# Minibinder variants against a Butyrivibrio phospholipase D-like protein

The target was a phospholipase D-like domain-containing protein from Butyrivibrio.

Target sequence: MLTKLKKHVDVLREKLQNKADHVFVIYGDKPRQESSVNIVVITMNPETVGYEDTIELELLIDELQKVGILVRTTDDYSECYAVIDKTIVWHGGMNLLGKTDAWYNLIRIEDIHAAEELLEITEQMLK

Starting binder sequence: SRFTKYQMARDLTDAFVDRNPPGSEAARLARRLYEEFRKETPDGQIFLDIFFAFLLLIKEQNQ

A model of the two together, with the target as the first chain:
Amino acid sequence: MLTKLKKHVDVLREKLQNKADHVFVIYGDKPRQESSVNIVVITMNPETVGYEDTIELELLIDELQKVGILVRTTDDYSECYAVIDKTIVWHGGMNLLGKTDAWYNLIRIEDIHAAEELLEITEQMLK
Amino acid sequence: SRFTKYQMARDLTDAFVDRNPPGSEAARLARRLYEEFRKETPDGQIFLDIFFAFLLLIKEQNQ
């Protein structure tokens, strides 16, 4: 089981690593009895990037969707963050699936109110 | 920053574990995966590896 899973992880990493510059990850709400975990990735709109980057980004989105990730796009967002279980925010320069290996000063905030506010701002950005 | 990515991966691992029964095989597998990737990950890819590992586990659970 573990060895087989690690091989699949290697395959996904090779397919998806370095395909997009700005990727945000939202890993579900706090546990709910009747719901599965929702994983949402927010990335750039393929129509707003350069032609060569458009093809790579479309492939990334397609592969994420094939593995069950909800992918949303935005035209205007310049900040990088991750929200985990509506309680933990990681904010700062990061590129979770992107083309760069840049390491930024990340800020971890464990605060339900901060996470909910950021998610609300995120939903407004996507409308 | 490498330490920071390990903490992110741990946050993701804890979130997955909390969604499974205490002591379940899924919870134990998730912890073992985190520890193995923590030891093996070159160049700070631990979050990505953990993210995909748990995605695959969730997909398997929902089949």
């Amino acid at each position: 089981m573990l060895t087989k899973l690690k091989k699949h992880v290697d395959v996904l990493r090779e397919k998806l690593q370095n395909k997009a510059d700005h990727v945000f990850v939202i890993y579900g709400d706090k546990p709910r009895q009747e719901s599965s975990v929702n994983i949402v990735v927010i990335t750039m709109n393929p129509e707003t990037v350069g032609y060569e980057d458009t093809i790579e980004l479309e492939l990334l989105i397609d592969e994420l969707q094939k593995v069950g990730i909800l992918v949303r796009t935005t035209d205007d967002y310049s900040e990088c963050y991750a929200v985990i279980d509506k309680t933990i925010v990681w904010h700062g320069g990061m590129n979770l699936l992107g083309k760069t290996d840049a390491w930024y000063n990340l800020i971890r905030i464990e605060d339900i109110h901060a996470a909910e506010e950021l998610l609300e701002i995120t939903e407004q950005m996507l409308k | 920053s490498r330490f920071t990515k390990y903490q992110m991966a741990r946050d993701l691992t804890d979130a997955f574990v909390d969604r499974n029964p205490p002591g379940s095989e899924a919870a134990r597998l998730a912890r073992r995966l985190y520890e193995e990737f923590r030891k093996e990950t070159p160049d700070g890819q631990i979050f990505l590896d953990i993210f995909f590992a748990f995605l695959l586990l969730i997909k398997e659970q929902n089949q």

Every structure and binding outcome here was computed, and none was measured.

## R19N and R32E

The mutant carrying R19N in helix 1 and R32E in helix 2 was predicted to be about as good a binder as the start. Binder R19 had formed a salt bridge with target D85, hydrogen-bonded to the D29 backbone and lain against P31 and V37. The shorter, neutral asparagine kept only a hydrogen bond to D85, while binder E32 all but lost target L2. New contacts from binder A15 to target D85 and binder F16 to target V37 may have compensated. The start remained the working design.

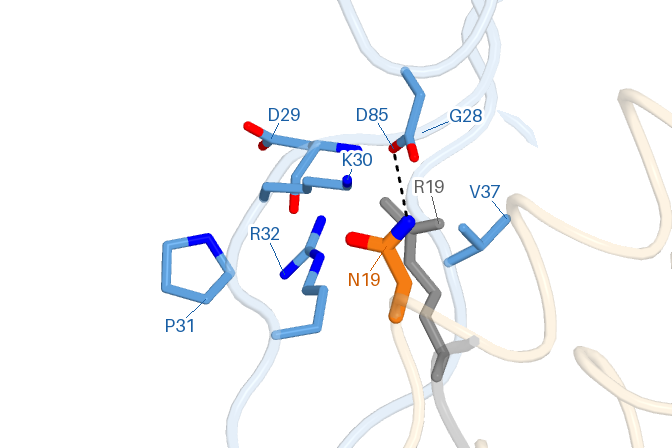
R19N beside target D29, P31, V37 and D85, with the old side chain in gray, the new one in orange and target residues in blue. The close-ups each come from a single predicted structure, whose polar contacts are dashed; some don't hold up in repeat predictions, and the text doesn't count them.

## L29V

Checked in silico, L29V in helix 2 looked like a wash. The leucine had only grazed target M1 and L2, and the valine settled against M1. Elsewhere, binder E36 left target L2 and binder R19 lost its bond to the target D29 backbone. The swap was not kept.

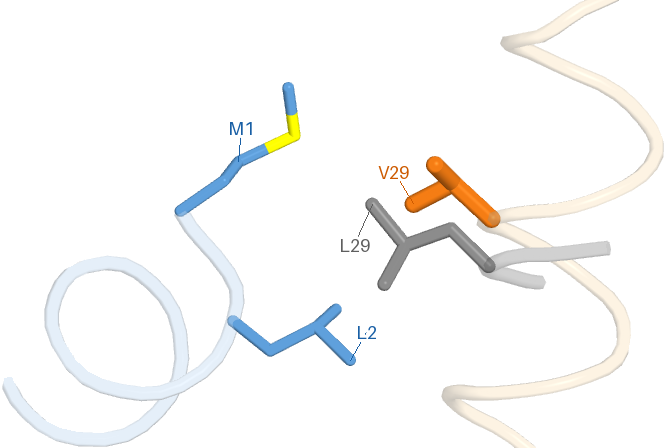
L29V beside target M1 and L2.

## M8Q

With M8Q applied to helix 1, binding was predicted to go down. The methionine had nestled among target W90, M94 and L96, a hydrophobic patch suited to a flexible, nonpolar side chain. The mutant could not be placed reliably on the target, so its contacts were unknown. Glutamine is similar in length, which suggested that the cost lay in burying a polar amide. M8 stayed.

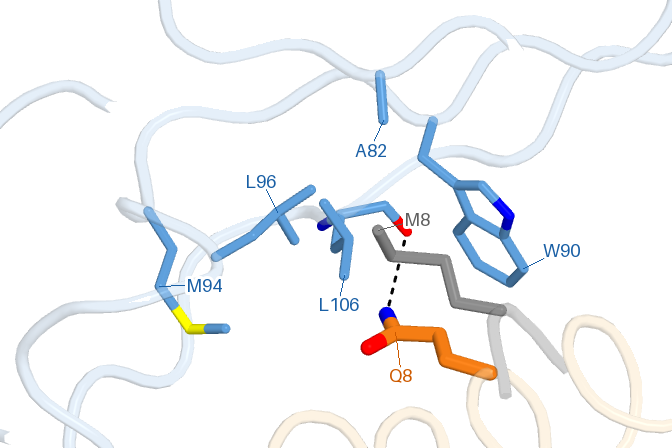
M8Q among target W90, M94, L96 and L106.

## F51L

Following F51L in helix 3, the target was expected to be bound better than by the working design. The phenylalanine had touched target V25, I39 and I69, whereas leucine touched only I39. Farther away, binder F3 came to rest on target W90, L106 and R108, while binder T4, K5 and R19 lost contacts with target W90, W103 and D29, respectively. A smaller side chain may have let the whole binder seat differently, since the local contacts alone did not explain the gain. This mutant became the working design.

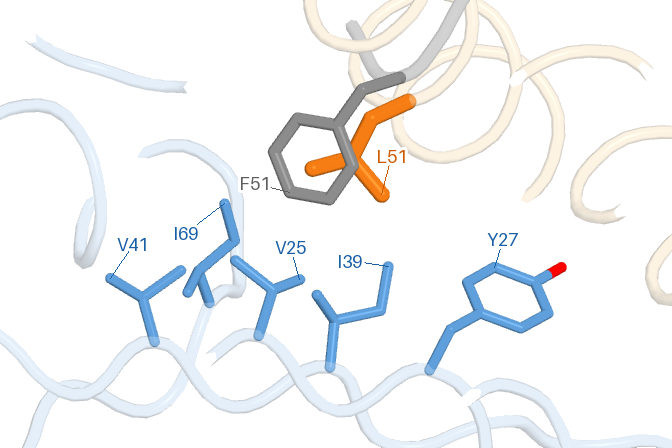
F51L facing target V25, I39 and I69.

## F3I and F37W

Versus the working design, the mutant with F3I in the N-terminal loop and F37W in helix 2 was modelled to bind about equally well. Isoleucine gave up the hold that F3 had on target W90, L106 and R108. The larger tryptophan kept target K6 and V9 and also reached L5, although binder E36 lost its salt bridge to K6. Gains and losses may have cancelled, and neither swap was carried forward.

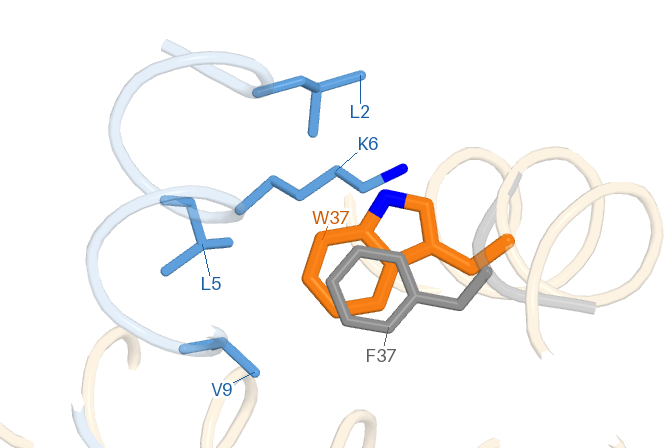
F37W against target L5, K6 and V9.

## R19E

The R19E swap in helix 1 reduced predicted affinity. In the working design, the arginine had paired with target D85, lain along target R32 and V37, and hydrogen-bonded to the target backbone at K30, E34 and S36. Glutamate cannot donate those bonds; it leaned on target Y27 and brought a negative charge near D85. Binder F3, M8 and L33 also shed contacts. The lost bonds and the repulsion were plausible causes in this setting, though they could not be separated. R19 stayed.

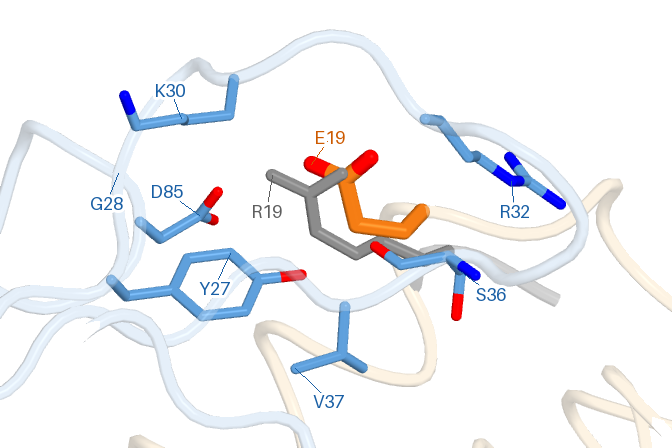
R19E near target Y27, K30, S36, V37 and D85.

## Q7D

The Q7D mutant was computed to be a better binder than the working design. Both the old glutamine and the new aspartate rested on target W90 from helix 1. Binder M8 gained target L106, and binder R19 lost its bond to the target S36 backbone. The shorter side chain may have helped its neighbor M8 settle into the hydrophobic patch, but the contacts revealed no role for the new charge. Q7D joined F51L in the working design.

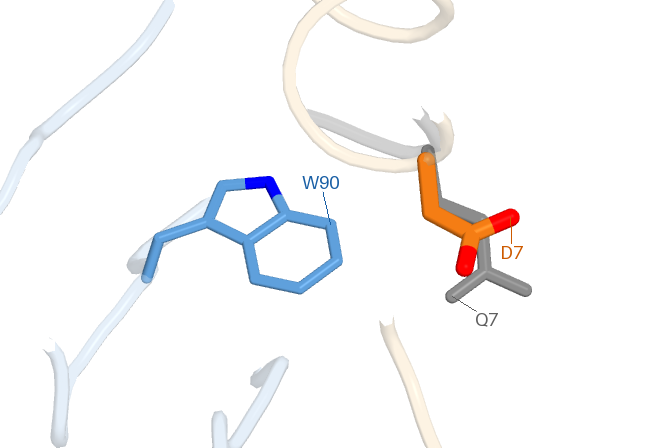
Q7D beside target W90.

## L48W and F52M

In silico, L48W with F52M, both in helix 3, looked like neither an upgrade nor a downgrade. Tryptophan met target L97 just as leucine had, so its extra bulk found no new partner. At position 52, methionine kept target L12 but exchanged V9 and L16 for I69. Binder D49 also stopped resting against target R13. Both positions remained hydrophobic, which probably explained the tolerance. The pair was set aside.

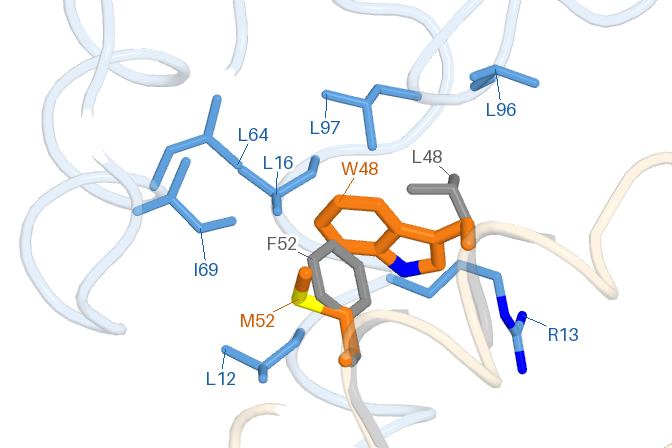
L48W and F52M with target L12, L16, I69 and L97.

## R19K and E40S

With R19K in helix 1 and E40S in helix 2, predicted binding stayed flat. Lysine lay against target S36 and V37 but, despite its charge, did not reproduce the arginine's salt bridge to D85. Serine replaced the glutamate's salt bridge to target K6 with a hydrogen bond, and binder E36 lost its own bridge to K6. These ion pairs therefore seemed to contribute little on balance, as is common where water competes for the charges. Neither swap was kept.

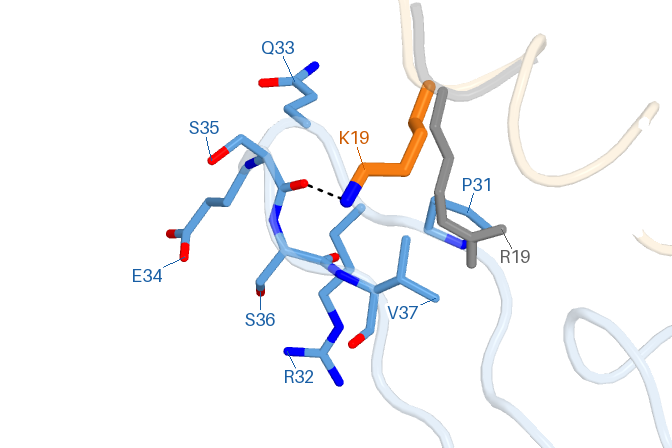
R19K alongside the target loop from P31 to V37.

## F52L

After F52L in helix 3, the target was predicted to be bound about as well as by the working design. Leucine preserved the phenylalanine's contacts with target V9, L12 and L16 and added R13. This face of the target helix apparently had no particular need for an aromatic ring. The working design was unchanged.

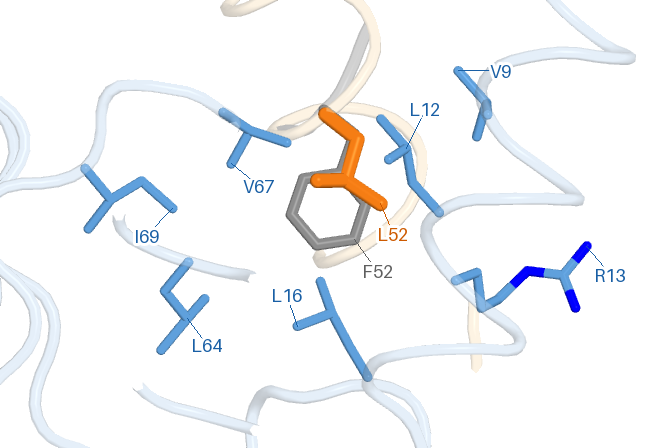
F52L against target V9, L12, R13 and L16.

## F52L and L55A

Compared with the working design, F52L combined with L55A was modelled to bind better. L52 again met target V9, L12, R13 and L16. One turn along helix 3, position 55 moved from target I39 and I69 to V67 and I69. Binder L51 gained target V25, binder L56 gained target V67, and binder K5 bonded to the target G98 backbone.

Because F52L alone had been neutral, the gain pointed to L55A, either by itself or together with L52. Alanine favors a helix and takes up little room, so it may have let neighboring side chains draw closer to the target. Both swaps entered the working design.

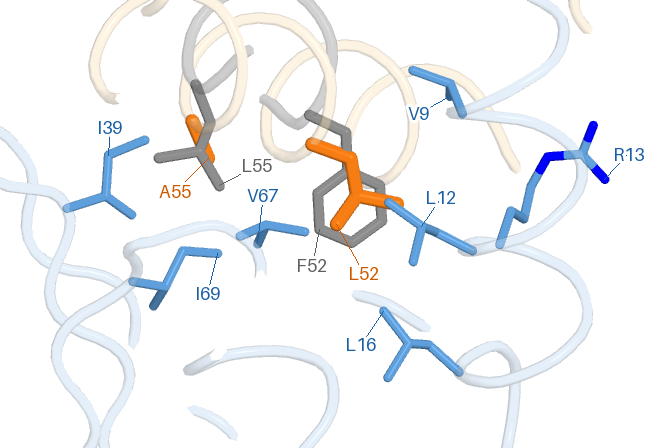
F52L and L55A with target V9, L12, L16, I39, V67 and I69.

## R2S

The R2S swap was neutral for predicted affinity. Neither arginine nor serine made lasting contact with the target from this spot in the N-terminal loop, so removing the charge probably had little to disturb. R2 was retained.

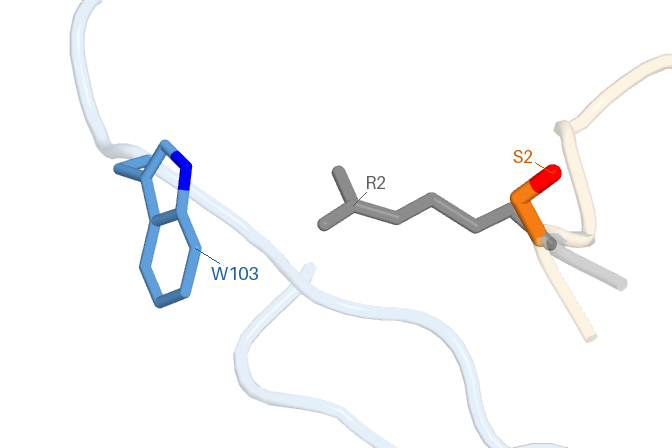
R2S shown with target W103.

## K5D and L12F

The mutant with K5D and L12F, both in helix 1, was computed to be about as good a binder as the working design. The lysine had touched target L96 and donated hydrogen bonds to the backbone of N95, L96 and G98. Aspartate lost these and rested on target W103. Binder F12 kept the leucine's contact with target Y27 and added I39, while binder M8 traded target L96 and L106 for W103. New nonpolar contacts may have offset the lost bonds. The pair was not adopted.

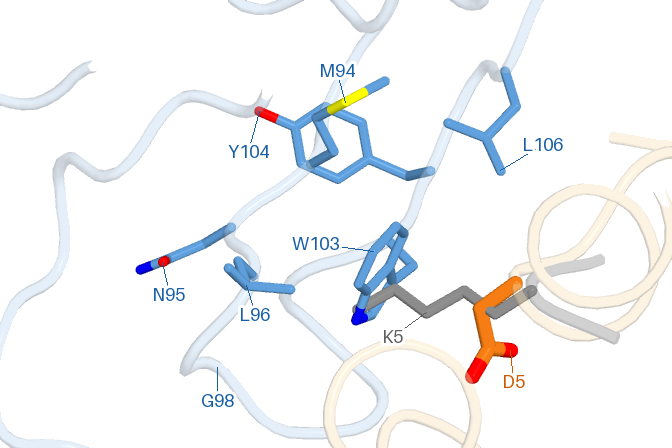
K5D near target N95, L96, G98 and W103.

## D49R

Checked computationally, D49R in helix 3 looked like a wash. The aspartate had formed a salt bridge with target R13 while sitting close to the like-charged D10. Arginine reversed the arrangement, pairing with D10 and approaching R13, and both side chains lay against target V9 and R13. With opposite charges adjacent on the target helix, either choice seemed to bring an attraction and a repulsion. D49 stayed.

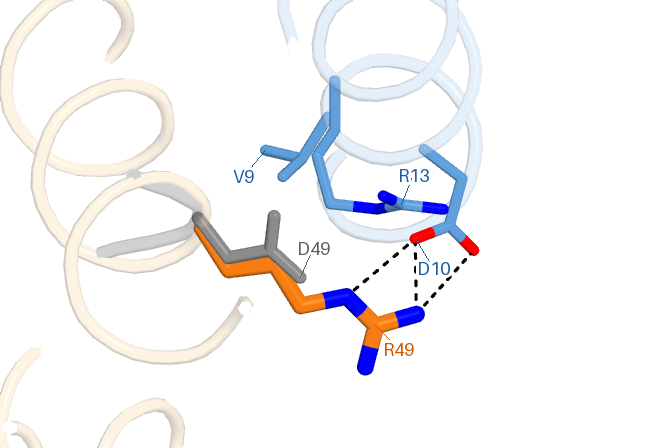
D49R beside target V9, D10 and R13.

## R19D

When R19D was applied to helix 1, computed binding held level. Aspartate kept the contact with target V37 but replaced the salt bridge to D85 with a close approach of like charges. Binder F16 gained target Y27. This tempered the reading of R19E, since a negative charge near D85 was evidently not always costly. Glutamate's extra length or the earlier design's more extensive R19 bonding may have made the difference. The swap was not kept.

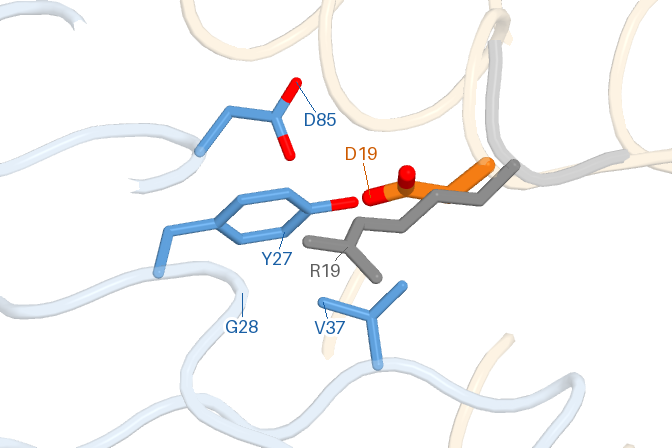
R19D near target Y27, V37 and D85.

## D18R and F54A

Following D18R in helix 1 and F54A in helix 3, the target was expected to be bound better than by the working design. Binder D18 had made no stable contact, whereas the long, positive arginine formed a salt bridge with target D85. Position 54 stayed marginal, with phenylalanine skimming target I39 and alanine skimming Y27 and I39. Binder F16 gained a backbone hydrogen bond with target Y27 and binder L33 reached target K6, though binder K5 lost its bond to target G98.

The new ion pair, the reduced bulk or both could have been responsible, as neither swap was tested alone. Both were carried into the working design.

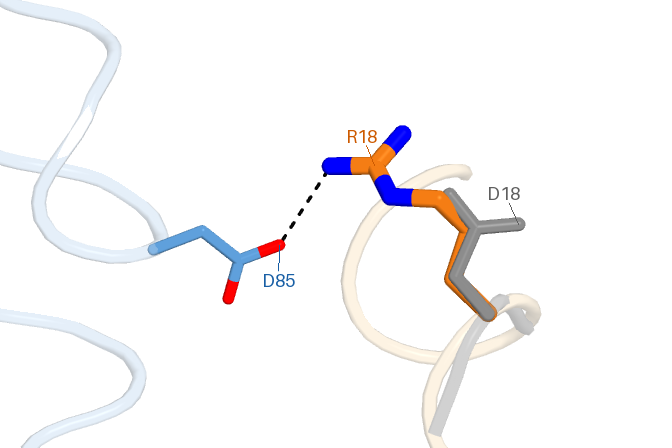
D18R beside target D85.

## R19N and K59A

Versus the working design, R19N in helix 1 with K59A in helix 3 was predicted to bind about equally well. Asparagine stayed on target V37 and held D85 through a hydrogen bond in place of a salt bridge. Binder K59 had bonded to the target K66 backbone and lain against V67, which alanine scarcely reached. Those contacts near the end of the helix thus appeared dispensable. Neither swap was retained.

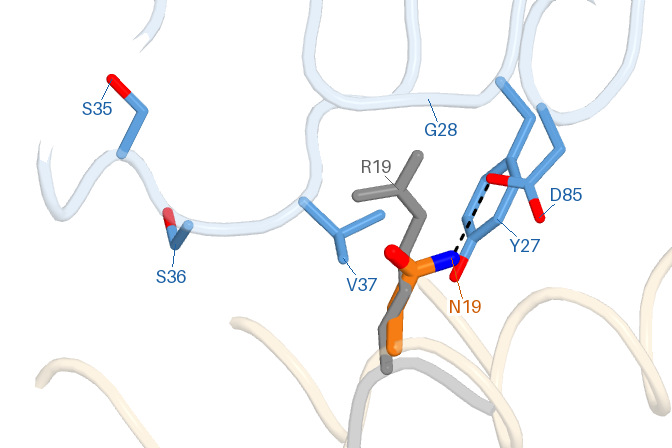
R19N, from the mutant with K59A, near target S36, V37 and D85.

## R19N and E60A

Pairing R19N with E60A left modelled affinity about the same. Binder N19 again touched target V37 and hydrogen-bonded to D85, and binder F16 came to lie on target Y27. Position 60 in helix 3 had no consistent target partner as either glutamate or alanine, so its charge seemed unimportant. The working design stood.

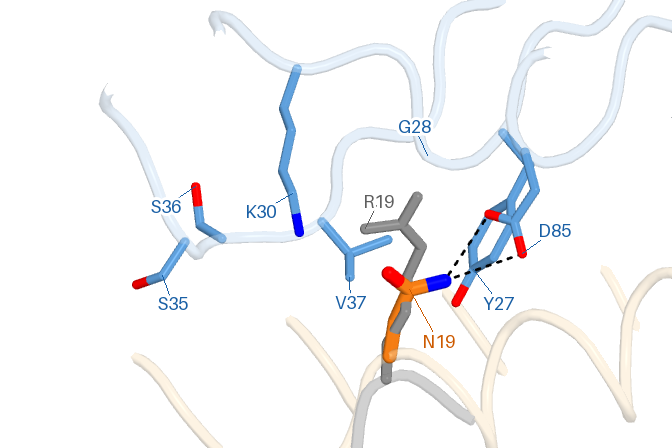
R19N, from the mutant with E60A, near target Y27, V37 and D85.

## R19N

The single R19N mutant was predicted to be about as good a binder as the working design. Target V37 remained in contact, the salt bridge to target D85 became a hydrogen bond, and binder F16 lost its backbone bond with target Y27. With no second swap to mask an effect, this indicated that position 19 did not need a positive charge here. R19 was kept.

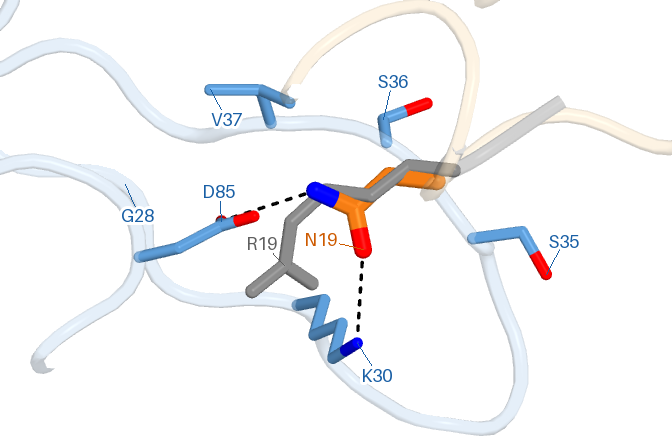
R19N near target G28, S36, V37 and D85.

## The final design

The best design overall carried Q7D, D18R, F51L, F52L, F54A and L55A. It ranked far above the start in predicted binding, and its interface was modelled with confidence.

Final binder sequence: SRFTKYDMARDLTDAFVRRNPPGSEAARLARRLYEEFRKETPDGQIFLDILLAAALLIKEQNQ

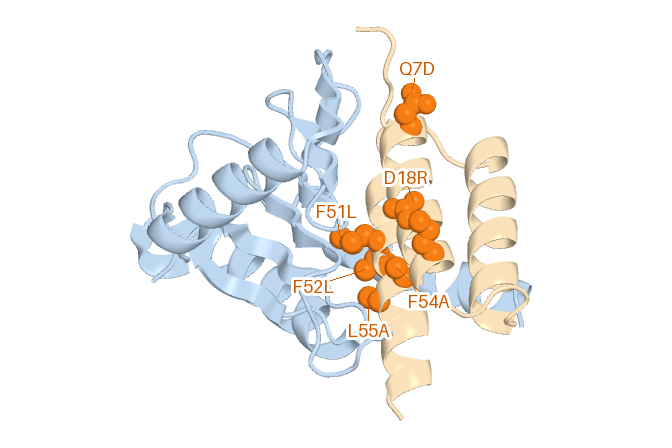
The final complex, with the target in pale blue, the binder in pale orange and the side chains that differ from the start as orange spheres.

## What the predictions favored

On helix 1, the predictions favored a nonpolar side chain at position 8, where methionine lay among target W90, M94, L96 and L106. Aspartate was preferred to glutamine at position 7. Binder D11, which was never varied, bonded to target W90 and R108, while binder L12 and A15 covered target Y27. Arginines at 18 and 19 paired with target D85, although R18 was favored only as part of a double swap and position 19 accepted asparagine, aspartate and, alongside E40S, lysine.

On helix 3, they favored hydrophobic side chains of modest size: leucine at 51 against target V25 and I39, leucine or phenylalanine at 52 against target V9, L12 and L16, and alanine at 55 against target V67 and I69. Binder F47, L48, L56 and I58 extended this nonpolar face, and L33 and F37 on helix 2 covered the target helix from L2 to V9. Charges at binder positions 2, 40, 49, 59 and 60 appeared to matter little.

The swaps to avoid, by these predictions, were a polar glutamine at position 8 and, at least in the setting tested, glutamate at 19. Larger aromatics at 12, 37 and 48, each tried with a second swap, brought no gain. Overall, the predictions favored keeping the binding face hydrophobic while reducing the bulk of helix 3.